The target is a bacterial Roadblock/LAMTOR2 domain-containing protein. Its binding site combines an exposed strand edge with a largely hydrophobic surface formed by neighboring helices and loops.

Target sequence: MDELLQEIKMLPGVKGVFVYIGHPDIIFSDVPEGYDHAILKQIEVSVERIFKMNTPCHLSVNSVEMLFDDTMLMIKHVGKDSGIVALCEPNANFALINMTSNMLISELAQATLKAQANPEEAMKAPSAKKAGKPAKDFSLASQQEPLKSAIPVWQNAMAKAIGPIAEMIVRETVEKWFEAGDCTKQRFEELVNMFCKEIGNANLEKEFRQDVTKQLAN

Starting minibinder, 64 residues: RELELRFSSSSVNSVFLIGDDGKFKGYVDVDSESEKKKLIKIFKKYSKFYLNEVEQVEKILAKI

The binder's first strand paired with the target around Asn62 to Glu65, while its helix lay across target residues including Leu59, Met53, Ile50, Phe68 and Ile39. All structures and outcomes here were computed, not measured in an assay.

## Round 1

Together, R6N and Y50N were predicted to strongly disfavor binding. In the starting binder, strand residue Arg6 formed a salt bridge with target Glu65, and helix residue Tyr50 rested on target Ile50 and Met53. Asparagine offers neither the charge nor the broad ring, so either swap could have mattered, but the variant could not be reliably placed on the target.

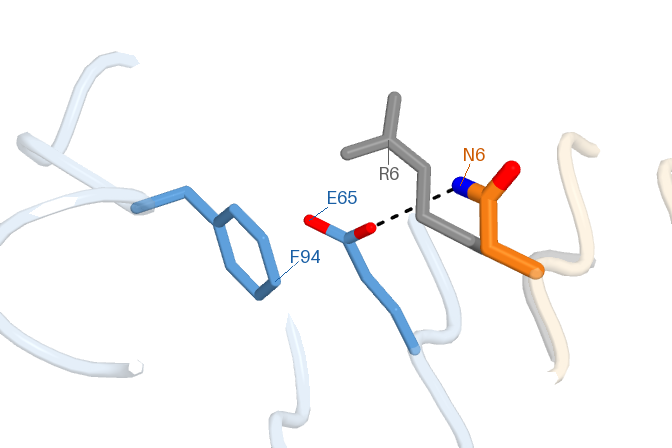
R6N near target Glu65 and Phe94, with the old side chain gray, the new one orange and target residues blue. In every panel, a dashed line is a polar contact in that particular model; the description keeps to bonds found in a majority of the models.

## Round 2

The E4V, S9D, G26H and E53Q variant gained predicted affinity and became the incumbent, the base for subsequent swaps. The binder shifted, pairing the backbones of its Val4 and Glu2 with target Glu65 and Leu67. Valine suits strands, and removing a negative charge near Glu65 may have helped. Binder Gln53 stayed against target Arg49 and Ile50, although the Arg49 salt bridge and Ser46 hydrogen bond disappeared. Binder Asp9 only grazed the target, and His26 made no lasting contact.

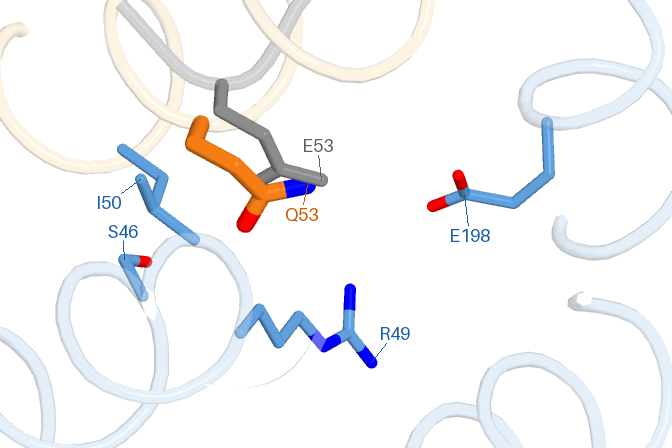
E53Q with target Ser46, Arg49, Ile50 and Glu198.

## Round 3

Swapping in V4H, F7Y, K45N and F49L left a weaker predicted binder. His4 added a hydrogen bond to target Glu65, but Tyr7 lost target Val61, perhaps because its hydroxyl suited that nonpolar spot poorly. On the binder's helix, the smaller Leu49 kept target Met53 while trading Arg49, Met168 and Ile169 for Ile165. Position 45 had hardly been involved.

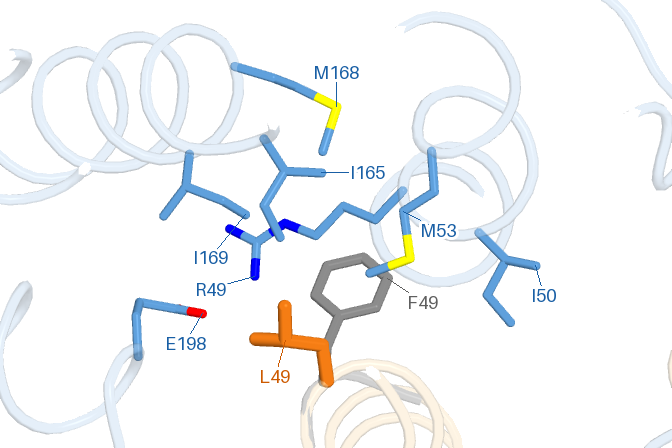
F49L with target Arg49, Met53, Ile165, Met168 and Ile169.

## Round 4

Our calculations indicated that L3N, F7Y, S8E and K63F disfavored complex formation. The binder moved, and none of the new residues held a contact. Previously, Leu3 had touched target Met66, Phe7 and Ser8 had engaged the target loop around Ser60, and Lys63 had hydrogen-bonded to target Gln42. Pairing with target Glu65 and Leu67 also went, suggesting that the more polar strand seated poorly.

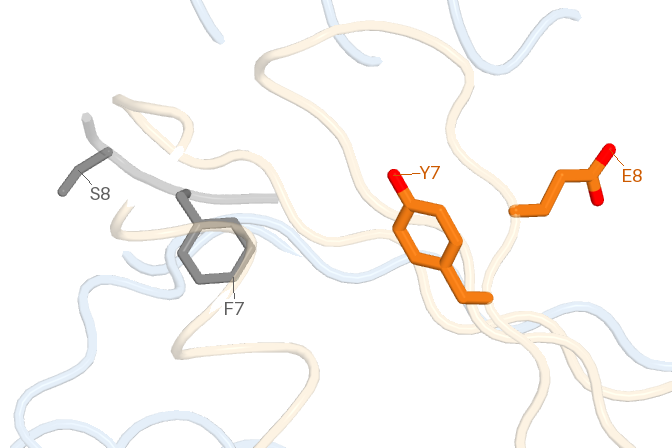
F7Y and S8E, with the old binder overlaid on the new placement.

## Round 5

Our model estimated that L3Q, R6A, D9Y and Y50W diminished binding. Ala6 could not keep the salt bridge to target Glu65, Gln3 lost target Met66, and the strand slipped register, with binder Val4 now paired to target Leu67. Tyr9 and Trp50 both covered more surface, including target Leu59, but apparently did not compensate.

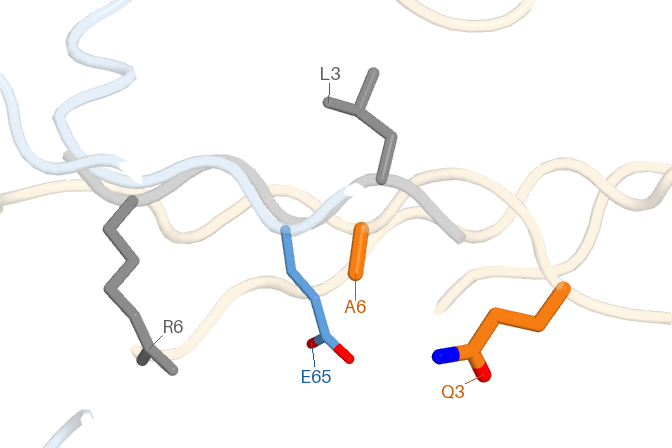
R6A and L3Q near target Glu65, with the old binder overlaid on the new placement.

## Round 6

V4I, D9N, L39F and F43G had a roughly neutral predicted influence on binding, so the incumbent stayed. Ile4, beta-branched like valine, preserved the pairing with target Glu65, and Asn9 sat clear of the interface. In the binder's helix, Gly43 gave up target Leu59 while Phe39 picked it up, possibly an even trade.

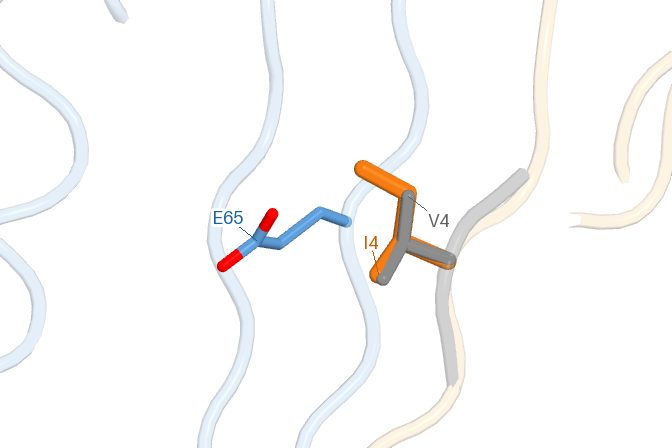
V4I beside target Glu65.

## Round 7

The E2N and F43E variant was predicted to lose affinity. Asn2 retained the backbone bond to target Leu67, whereas Glu43 left target Leu59, and the binder's helix also lost contacts around target Cys57 and Ile165. Since glycine had been tolerated at 43, albeit alongside Phe39, the trouble may have been a charge beside a hydrophobic patch.

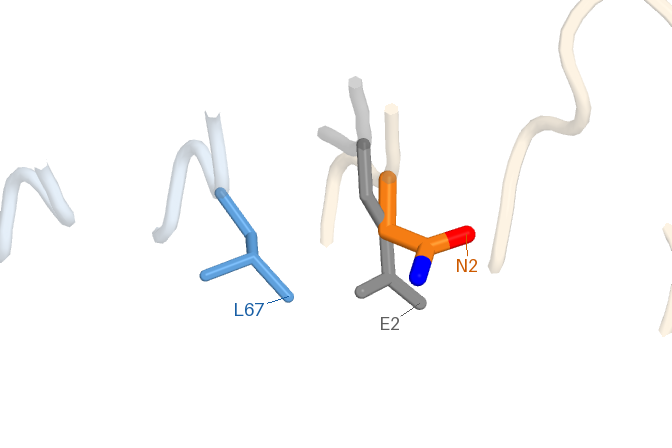
E2N beside target Leu67.

## Round 8

Swapping in L5E, F7Y, I42Y and V54I made the modelled binding far weaker. Binder Leu5 and Phe7 had covered target Val61 and its neighbors; both replacements disengaged, and the binder shifted and lost its pairing with target Glu65 and Leu67. The cost of burying glutamate is a plausible cause. On the helix, Tyr42 kept target Cys57 but lost Leu59, while Ile54 added target Met66.

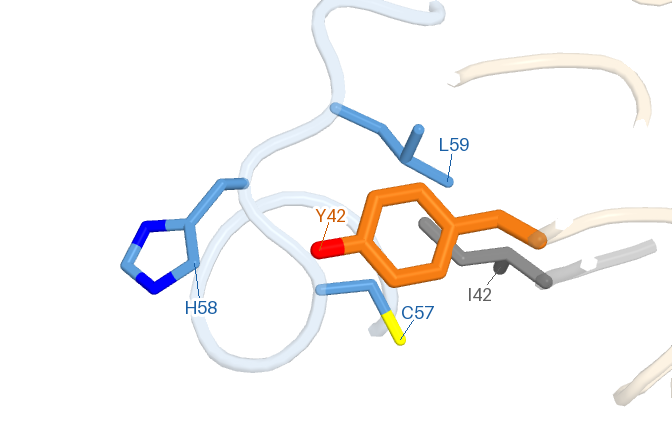
I42Y with target Cys57, His58 and Leu59.

## Round 9

By our calculations, L5N, Y46V, F49M and Q53H disfavored the complex. Polar Asn5 abandoned target Val61 and Val64, and the strand changed register, again suggesting a need for hydrophobicity there. Val46 and Met49 kept target Met53 but no longer reached the target's Ile162 to Ile169 stretch. His53 made the same contacts as glutamine.

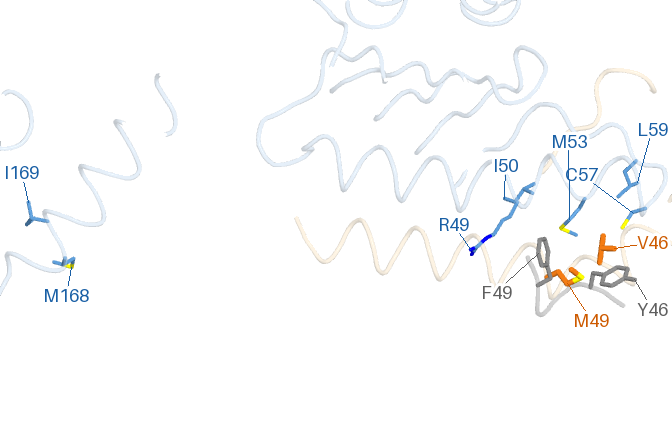
Y46V and F49M with target Arg49, Met53, Cys57, Met168 and Ile169.

## Round 10

The model estimated that V4K and F49Y left binding essentially unchanged, and neither was kept. Lys4 still paired with target Glu65 through its backbone, which needs no particular side chain. Tyr49 exchanged target Arg49, Met53, Met168 and Ile169 for Ile165; the contacts did not explain why that cost so little.

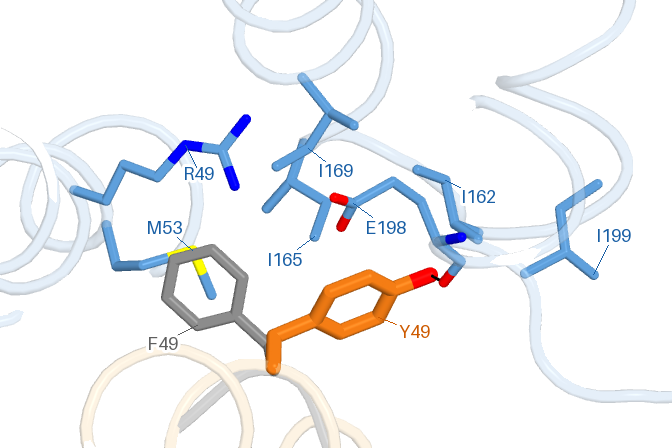
F49Y with target Arg49, Met53, Ile162, Ile165 and Ile169.

## Round 11

V4M, R6F, F43I and V54W were computed to be about neutral for binding, leaving the incumbent in place. Met4 and Phe6 preserved the strand pairing, so the salt bridge to target Glu65 looked dispensable in this setting. Trp54 added target Met66 and a hydrogen bond to the Leu67 backbone, perhaps offsetting that loss and Ile43's separation from target Leu59.

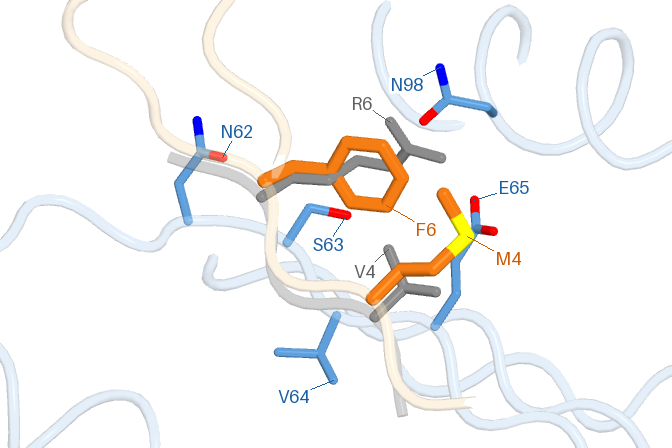
R6F and V4M with target Asn62, Ser63, Val64 and Glu65.

## Round 12

The Y46I and N52R variant lost predicted affinity. Binder Tyr46 had spanned target Met53, Cys57 and Ile165 and hydrogen-bonded to the Ile162 backbone; isoleucine reached only Cys57. A shorter, beta-branched residue may fit this helical position poorly. Arg52 also replaced a hydrogen bond to target Glu198 with simple contact, so the blame could be shared.

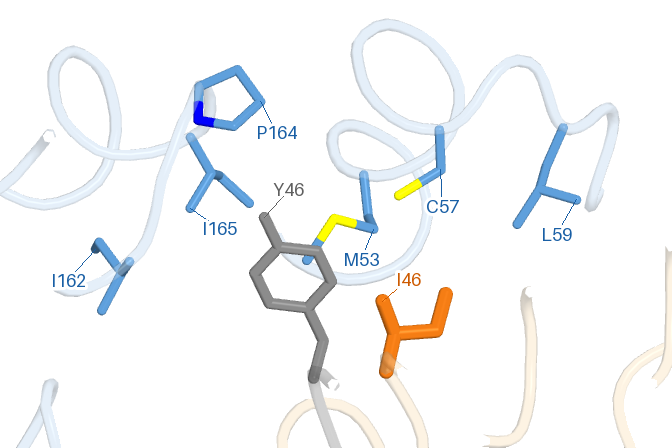
Y46I with target Met53, Cys57, Ile162 and Ile165.

## Round 13

Swapping in F43I, K48R, E58D and I60V gave an about equally good predicted binder, which was not adopted. Asp58 still touched target Phe68, and Val60 kept target Ile39 and Gln42 while losing Ile43. The binder's own Ile43 left target Leu59, and Arg48 left target Gly200. Each swap preserved charge or hydrophobicity, which may explain the tolerance.

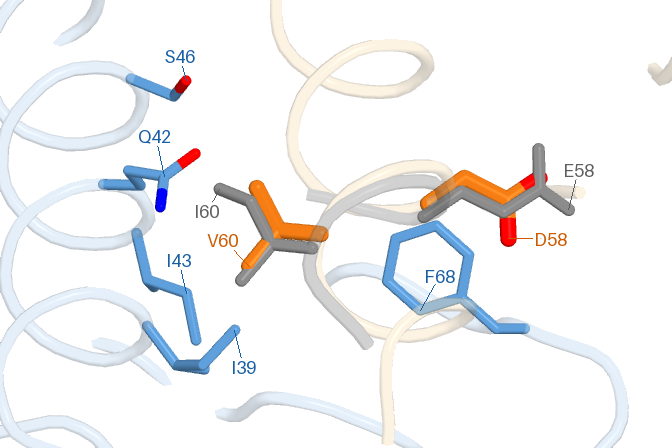
I60V and E58D with target Ile39, Gln42, Ile43 and Phe68.

## Round 14

Our calculations indicated that F7L, K38R, F43I and E58Y favored complex formation, and all entered the incumbent. Where Lys38 had made no stable contact, Arg38 hydrogen-bonded to the backbone of target Cys57 and His58, a job suited to its multiple donors. Leu7 kept target Ser60 and Val61, Ile43 this time reached target Leu59, and Tyr58 set an aromatic ring against target Phe68. The arginine and tyrosine were plausible contributors, though neither was tested alone.

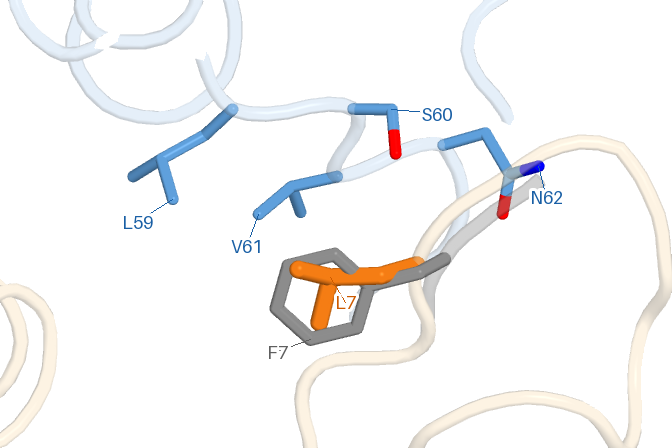
F7L with target Leu59, Ser60, Val61 and Asn62.

## Round 15

Our model estimated that R1F, R38N, V57Y and I64G sharply diminished binding. No dependable complex emerged, leaving only the old contacts as clues. Asn38 may have been too short to reach the target backbone, and Gly64 had no side chain to cover target Tyr35 and Ile39. Tyr57 may have crowded target Met66 and Phe68, the latter also touched by the binder's former Arg1.

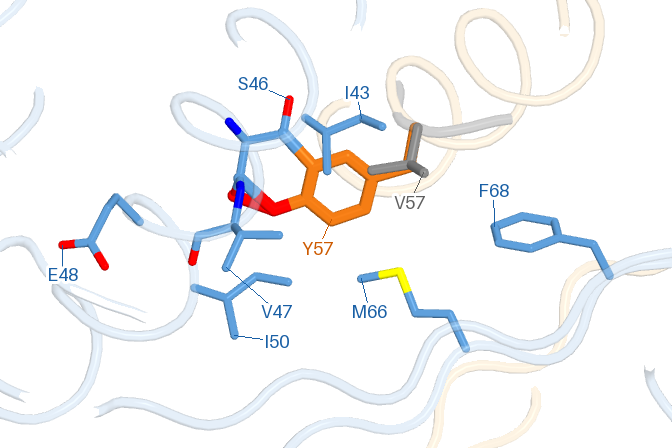
V57Y with target Ile43, Ser46, Ile50, Met66 and Phe68.

## Round 16

R1S and Y46H were predicted to favor binding, and both were carried forward. Ser1 only brushed target Phe68, where arginine had rested. His46 retained target Met53 but gave up Cys57, Pro164, Ile165 and the hydrogen bond to Ile162. These losses did not explain the gain, but suggested that tyrosine's reach was unnecessary.

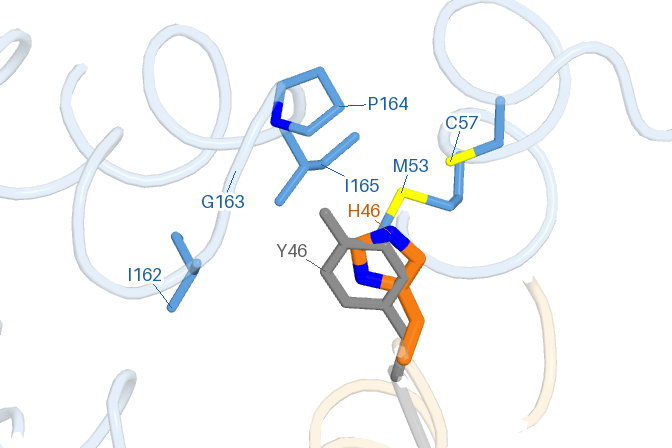
Y46H with target Met53, Cys57, Ile162, Pro164 and Ile165.

## Round 17

The I60L and I64E variant suffered a large loss of predicted affinity. Leu60 kept the same target partners, Ile39, Gln42 and Ile43. Terminal Glu64 hydrogen-bonded to the backbone of target Tyr35 and Asp36 but lost Gly34 and Ile39, and binder Leu61 came off Tyr35. Putting a charge on this hydrophobic patch seemed the likelier cause.

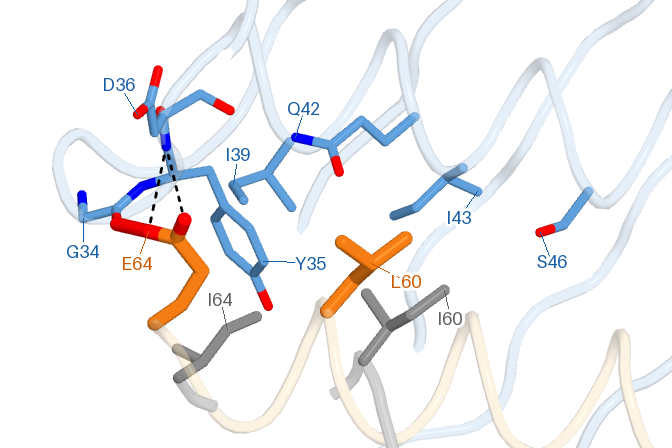
I60L and I64E with target Gly34, Tyr35, Asp36, Ile39, Gln42 and Ile43.

## The best design and its lessons

The round 16 design was best overall, with far better predicted binding than the start. It carried R1S, E4V, F7L, S9D, G26H, K38R, F43I, Y46H, E53Q and E58Y.

Final sequence: SELVLRLSDSSVNSVFLIGDDGKFKHYVDVDSESEKKRLIKIIKKHSKFYLNQVEQVYKILAKI

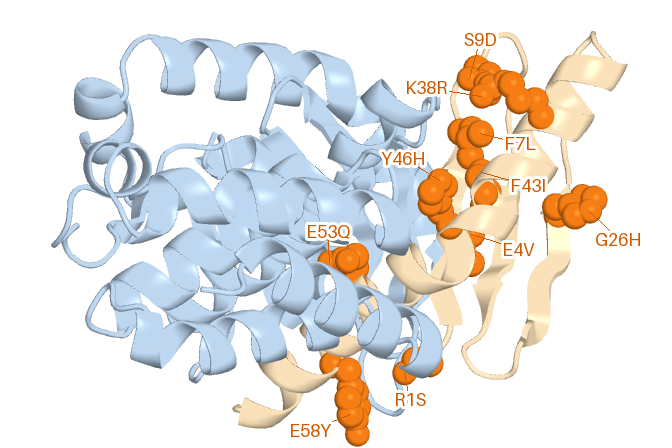
The final complex, with the target pale blue, the binder pale orange and side chains changed from the start as orange spheres.

Because swaps always came in groups, preferences at single positions are inferences. The predictions favored a binder strand paired through positions 2, 4, 6 and 8 with target Ser60 to Leu67. Position 4 accepted varied side chains, while 5 and 7 did best with nonpolar ones, such as leucine, against target Val61.

Along the binder's helix, they favored arginine at 38 for the target backbone, isoleucines at 42 and 43 for target Leu59, and rings at 46, 49 and 50 over target Met53 and Ile50. Valines at 54 and 57 and tyrosine at 58 surrounded target Phe68, and aliphatic residues at 60, 61 and 64 covered the target's Tyr35 and Ile39 patch.

The predictions went against designs with polar residues at binder positions 3 or 5, tyrosine at 7 or 57, beta-branched residues at 46, or glutamate at 43 or 64.